Biochemist: The target is a DUF6023 family protein from Streptomyces, possibly just one domain of it: MREALGTETIDDRDPLFVEAGVERVGDGIHARPELAPGAEYEVVVACAGKGRVRLSIGGEPTGRGVRCDGVPTTRRASGSRQAMEIDATGEAGAAGMVGWRVSKVKK

The starting binder is a nanobody, numbered sequentially along its chain: QVQLQESGGGLVQAGGSLRLSCAASGSLFFLFRTGWYRQAPGKEREFVATISAHDYTYYADSVKGRFTISRDNAKNTVYLQMNSLKPEDTAVYYCAVDLYGRRSGRSLYTYWGQGTQVTVSS

Modelled complex:
């Protein structure tokens, strides 16, 4: 009940929501959302703790990765018949929590 | 991890207004759904309002039209504007966040604030 903030008794679904999660940096993110072909999506990744995670979205590395300082990295992506690969892996010494959200883009 | 600080509670006469704030110190706050809950003495904690990561809002029937939830992402703060307050609104108000909407339905944590007292006198 509390995990859903009353969702089961209140129709509070987020129409743009696709998926989200949080993992320990040591476990990393290995998400494979199935996104509608041709539709546009937004992927947000952030890490809190110390160090840095390497991030790839759709098989494309995202520059220097994501510092574990809470500043989000945002990327636009189009859906395809293949599931989108979202991977974040902690560098040596990295620790904390890393999270992601996949959202539909309005209009 | 996520730390939540409520403020804005107090004593107000019926018909009055208050604005509650929930400030997050956690760096992943913007990934989360945020909600307000309240608990009156001797009652179970009940749902008041939620705001999704995309600013979709939902309200308990008892507060619709009187309460408004909103978010300022630049300040990592969620607000509850309470108008036309009634004695029945007297309670401790809690801010809560979780990862509602994970595809698997599993949330890692629900984070609760300490609560702020709202007292509405006749």

Where does it sit?

Structural biologist: Across a set of strands and their neighboring loops. CDR1 covers a largely nonpolar patch including target V44, A46, C47 and M97. CDR2 meets the acid-rich loop from target D11 to L16, and CDR3 touches target L5, G21 and V22. All structures and outcomes here are computed, with no affinity measured. Each step is compared with the template, meaning the best design so far.

Biochemist: What does L28Y+F32M+S52N do?

Structural biologist: Predicted binding is greatly reduced. In the template, CDR1's L28 rests on target A46, C47 and M97, F32 grazes target V22, and CDR2's S52 hydrogen-bonds to target D14. The variant has no reliable pose, so the responsible swap is unknown.

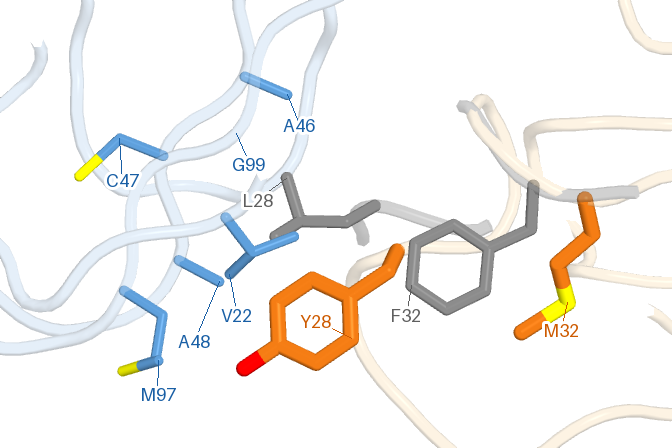
L28Y+F32M near target V22, A46, C47 and M97, with old side chains gray, new ones orange and target residues blue. Dashes in these pictures mark polar contacts in a single prediction; the discussion ignores those that don't recur across predictions.

Biochemist: And R33Y+R102I?

Structural biologist: That is a poorer predicted binder. In CDR1, R33 gives up a salt bridge with target D12, and the tyrosine lies against target I10 as the binder shifts. CDR3's position 102 loses its light touch on target F17, A20 and G21. Removing two positive charges beside an acidic surface may be the cost.

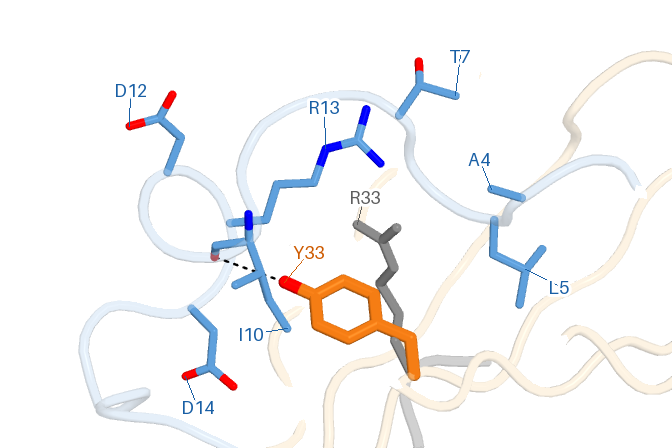
R33Y with target I10, D12 and R13.

Biochemist: How about S27Y+Y58M?

Structural biologist: Predicted binding is essentially unchanged. CDR1's position 27 touches target G70 with either side chain. In CDR2, Y58 spans target D11, D12 and R13, while methionine keeps only R13. The pose moves, bringing binder F32 onto target A20 and G21 but costing contacts with target V44 and L5. The template stays.

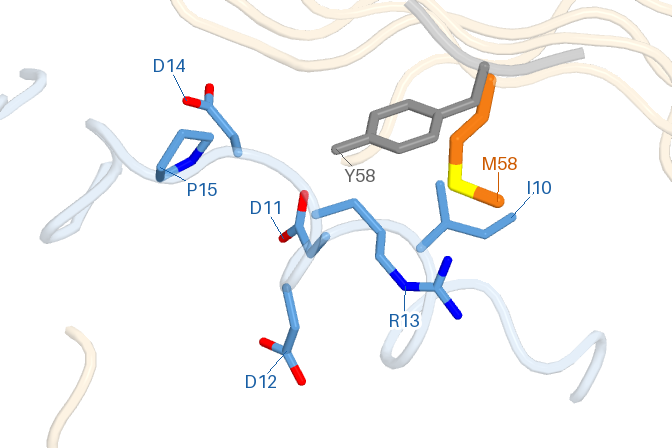
Y58M beside target D11, D12 and R13.

Biochemist: What about Y58W?

Structural biologist: It is predicted to be tolerated. The larger ring lies on target R13 and D14 in a shifted pose. There seems to be room for bulk here, but no reward for it.

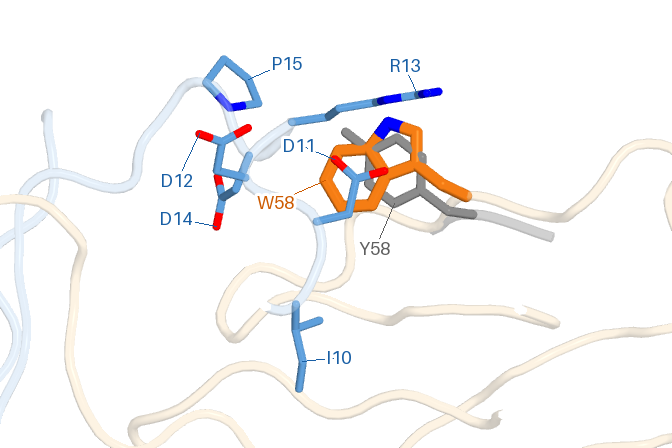
Y58W with target D12, R13 and D14.

Biochemist: And T34N, in CDR1?

Structural biologist: It is predicted to be harmless. Neither residue holds a steady contact with the target. The binder resettles, gaining contacts with target E19, A20 and V98 while its F30 leaves target V44 and A46, for no net benefit.

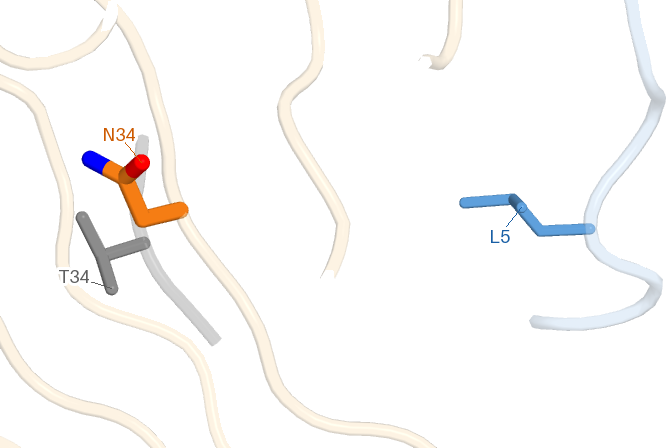
T34N and target L5.

Biochemist: What happens with L31F+Y58K?

Structural biologist: The pair is predicted to be severely damaging. CDR1's L31 normally fits against target G99 and W100, and Y58 against the acidic loop, but now no dependable pose emerges. A rigid ring might crowd the strand where leucine fits, though the lysine could also contribute.

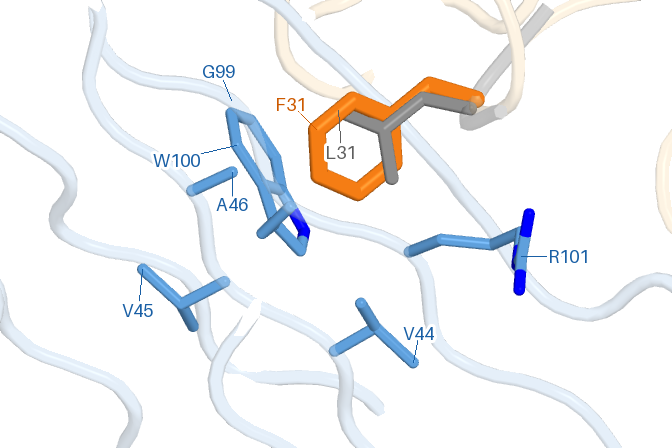
L31F near target G99, W100 and R101.

Biochemist: And F30M+Y58L?

Structural biologist: Predicted binding stays about the same. CDR1's F30 covers target V44, A46 and P72 and makes a backbone hydrogen bond to target R101, whereas methionine only brushes R101. L58 has no lasting contact. Binder F32 gains target A20 and G21, which may offset those losses.

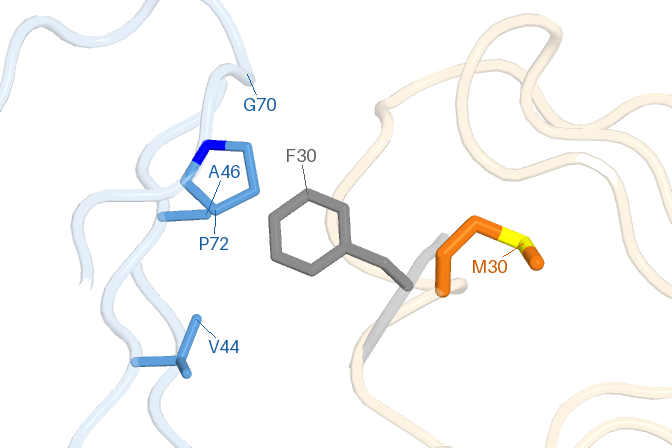
F30M with target V44, A46 and P72.

Biochemist: What does Y58K do alone?

Structural biologist: Predicted binding is reduced. Tyrosine's spread over target D11 to R13 shrinks to a glancing contact with D11, and no salt bridge forms. Since methionine, tryptophan and leucine all appear in tolerated designs, the charge may be the trouble, perhaps because target R13 is close. The drop is smaller than with L31F added, suggesting that swap does harm too.

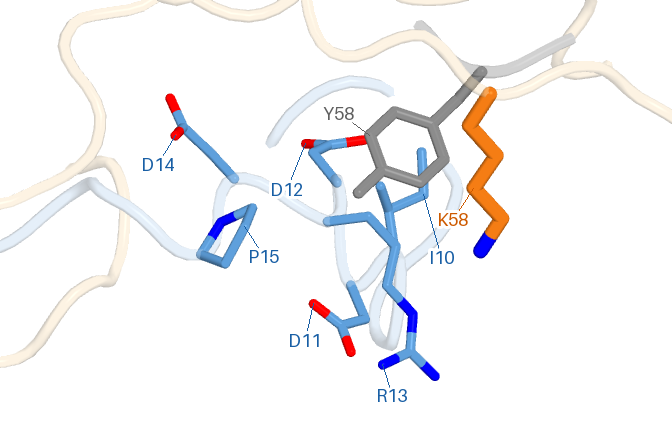
Y58K beside target D11, D12 and R13.

Biochemist: How does R33K+Y56S+Y100W fare?

Structural biologist: It is a far poorer predicted binder. The swaps alter the salt bridge to target D12, remove the CDR2 ring lying on target P15 and L16, and enlarge a CDR3 residue that skims target D12, R13 and F17. With no trustworthy pose, their effects cannot be separated.

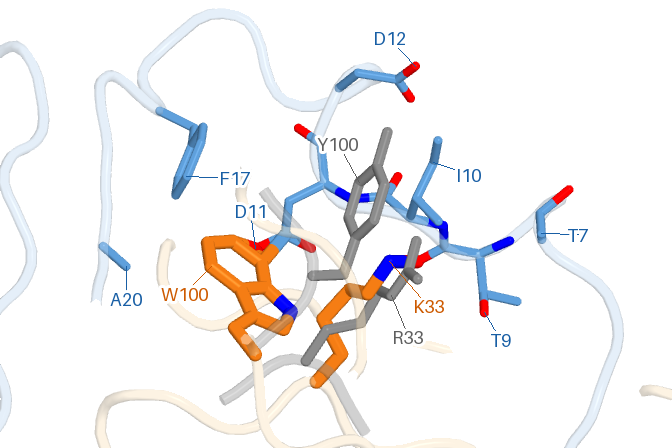
R33K+Y100W near target D11, D12 and F17.

Biochemist: And S52E+D98H?

Structural biologist: That is predicted to be very harmful. Binder S52 hydrogen-bonds to target D14, and CDR3's D98 sits against target L5. The variant finds no convincing pose. Glutamate would put one negative charge beside another, a plausible cause, although the histidine is not cleared.

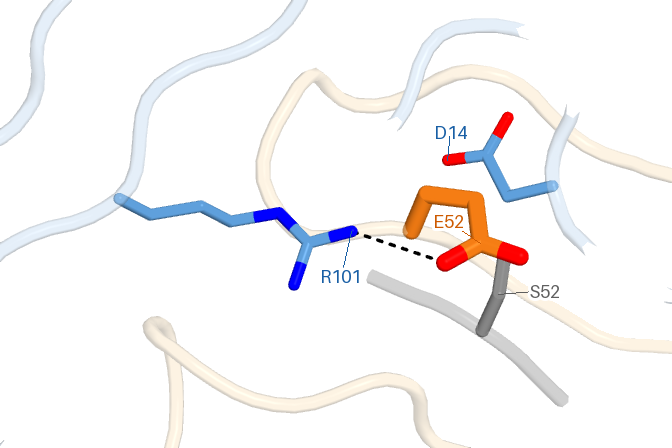
S52E with target D14 and R101.

Biochemist: What about F30W+T50S+Y58L?

Structural biologist: Predicted binding is reduced. Tryptophan keeps the contacts of F30, CDR2's position 50 loses a faint touch on target D12, and L58 turns to target I10. As the pose shifts, binder L31 comes off target W100. Y58L is tolerated alongside F30M, so suspicion falls on the other swaps or the combination.

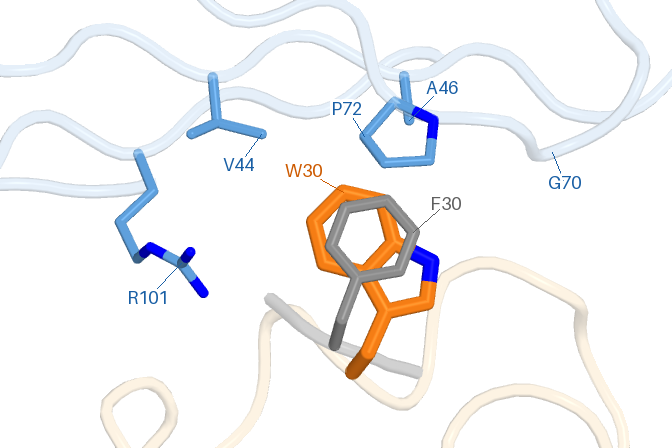
F30W with target V44, A46, P72 and R101.

Biochemist: And S107A, in CDR3?

Structural biologist: It is predicted to be tolerated. Serine has no steady partner, and alanine just reaches target L5. In the adjusted pose, binder F32 gains target G21 while F30 slips off target V44 and A46.

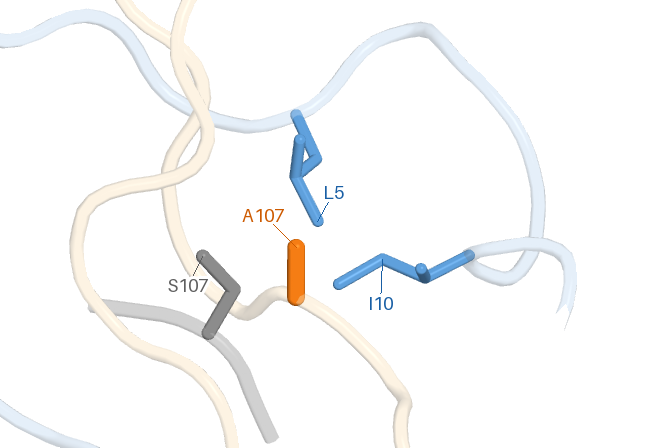
S107A near target L5 and I10, with the old binder laid onto the new pose.

Biochemist: How about S27Y+R33D?

Structural biologist: The pair is predicted to be damaging. Y27 touches target A48 as well as G70, but D33 forfeits the salt bridge to target D12 and only grazes target R101. The pose shifts, and framework Y37 loses its packing on target L5. S27Y is tolerated with Y58M, so the charge reversal is the likelier cause.

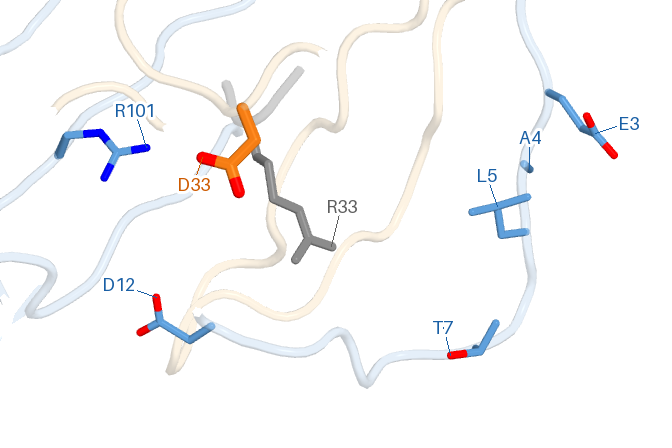
R33D with target L5, D12 and R101.

Biochemist: What does F30L do?

Structural biologist: It leaves predicted binding about where it was. Leucine loses the ring's contacts with target V44, A46 and P72 but retains the backbone hydrogen bond to target R101, and binder L28 picks up target A48. As with methionine, the ring looks dispensable. The template is still the starting design.

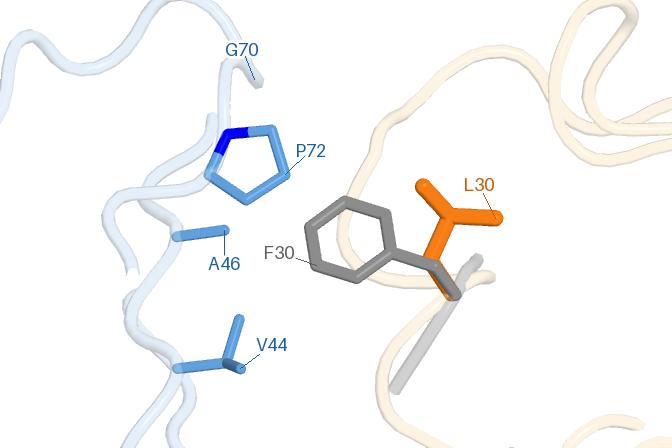
F30L with target V44, A46 and P72.

Biochemist: And L28F+A53P+S104G?

Structural biologist: Predicted binding is improved, and this becomes the template. F28 keeps target A46, C47 and M97 and adds V22, A48 and V98. CDR2's P53 adds target F17 to its contact with target R101, while CDR3's position 104 has no steady contact before or after. The pose shifts, with binder F32 gaining target A20 and G21, though F30 leaves target V44 and Y37 loses packing on target L5. Broader nonpolar coverage is an attractive explanation, but proline and glycine may also reshape their loops.

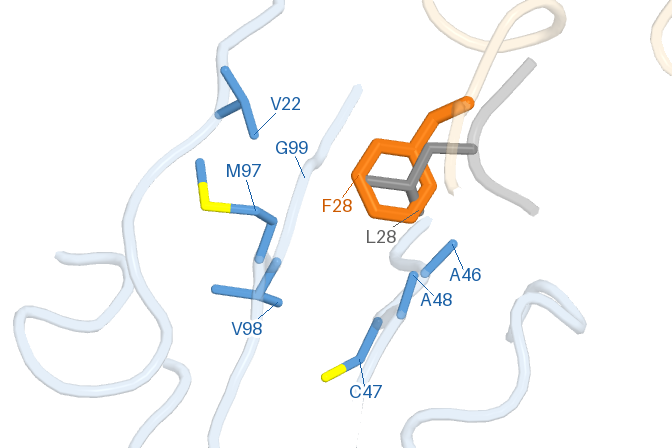
L28F among target V22, A46, C47, A48, M97 and V98.

Biochemist: What about Y109A, in CDR3?

Structural biologist: It is predicted to be advantageous, so it is carried forward. Tyrosine only brushes target G6, and alanine has no steady contact. The binder moves, and R33 now hydrogen-bonds to the backbone of target T9, and Y58 to target R13. R33 stops packing against target D12, and binder Y100 trades target V22 for W100. The benefit seems indirect, perhaps because removing the ring permits a better seating.

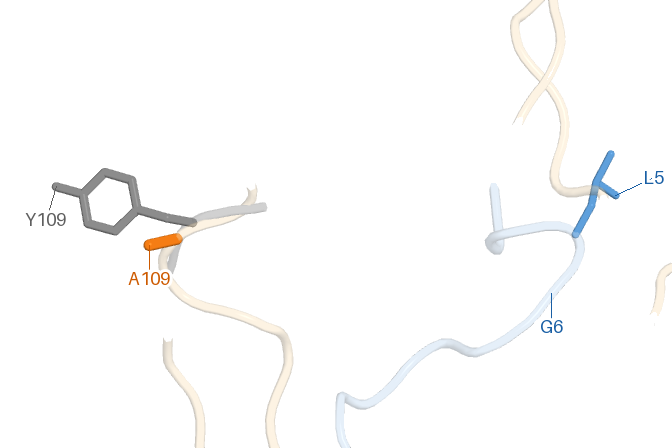
Y109A near target L5 and G6.

Biochemist: And L99M+R106K, both in CDR3?

Structural biologist: That is a better predicted binder and the new template. M99 still lies against target V22 and adds a backbone-to-backbone hydrogen bond with it. K106 stays peripheral, skimming target E8 and T9 but no longer I10. Binder H54 gains a hydrogen bond to target R101, F30 regains target V44, and F28 exchanges target M97 and V98 for G70, while P53 leaves target F17. The backbone pairing may be what helps, but neither swap is isolated.

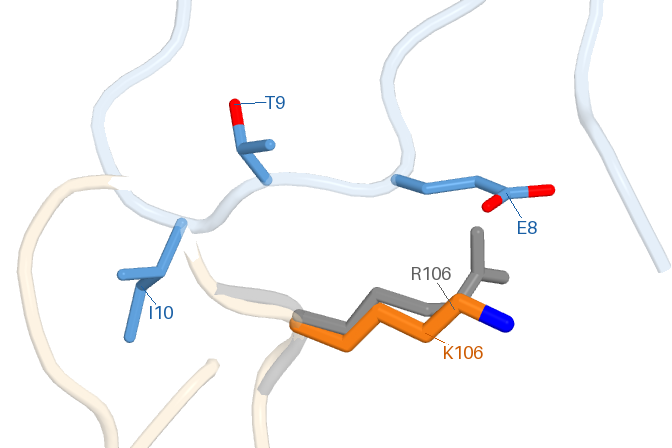
R106K beside target E8, T9 and I10.

Biochemist: How does G26N, in CDR1, fare?

Structural biologist: Predicted binding is essentially unchanged. Glycine lightly touches target A48 and M97, and asparagine settles more firmly on M97 without evident benefit. The template keeps its glycine.

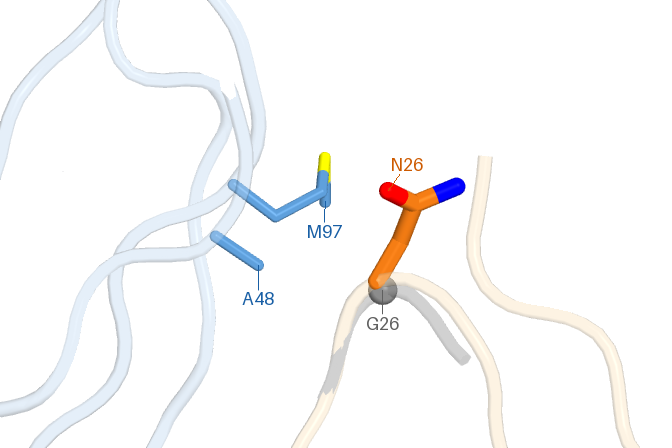
G26N with target A48 and M97.

Biochemist: Which design is best overall?

Structural biologist: The one carrying L28F+A53P+L99M+S104G+R106K+Y109A, a far better predicted binder than the start, with a confidently modelled interface: QVQLQESGGGLVQAGGSLRLSCAASGSFFFLFRTGWYRQAPGKEREFVATISPHDYTYYADSVKGRFTISRDNAKNTVYLQMNSLKPEDTAVYYCAVDMYGRRGGKSLATYWGQGTQVTVSS

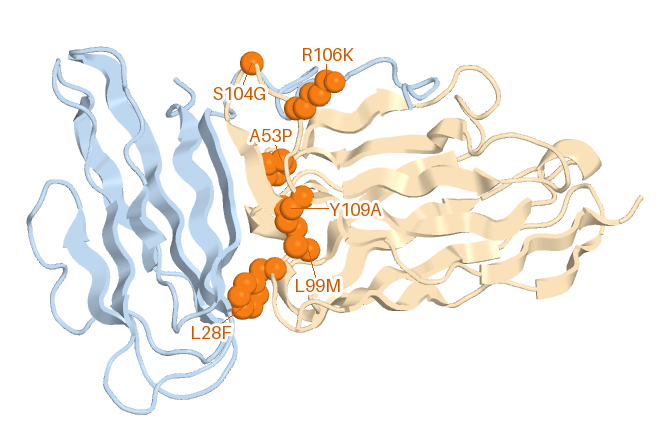
The whole final complex, with the target pale blue, the binder pale orange and side chains that differ from the start as orange spheres.

Biochemist: So what does this target want from a binder?

Structural biologist: The predictions favor nonpolar CDR1 side chains over the strands: phenylalanine at binder position 28 on target A46 to A48, leucine at 31 against target G99 to R101, and phenylalanine at 32 on target A20 and G21. Position 30 also accepts leucine or methionine.

In CDR2, they favor small, neutral S52 and H54 hydrogen-bonding to target D14, with P53 against target R101, Y56 on target P15 and L16, and an uncharged residue at 58. Arginine looks the safest choice at 33, although it ends up at target T9 and I10, so its original salt bridge may not be the whole reason.

In CDR3, the best model relies heavily on backbone hydrogen bonds, from binder M99, G101, R103, G104 and G105 to target V22, A20, V18, D11 and I10 respectively. Binder R102 adds a salt bridge to target E19, and alanine is preferred to tyrosine at 109.

The clearest thing to avoid is lysine at 58. Acids at 33 or 52 and phenylalanine at 31 also look unfavorable, as, less certainly, do tyrosine at 28 and serine at 56, though all of these appear only alongside other swaps.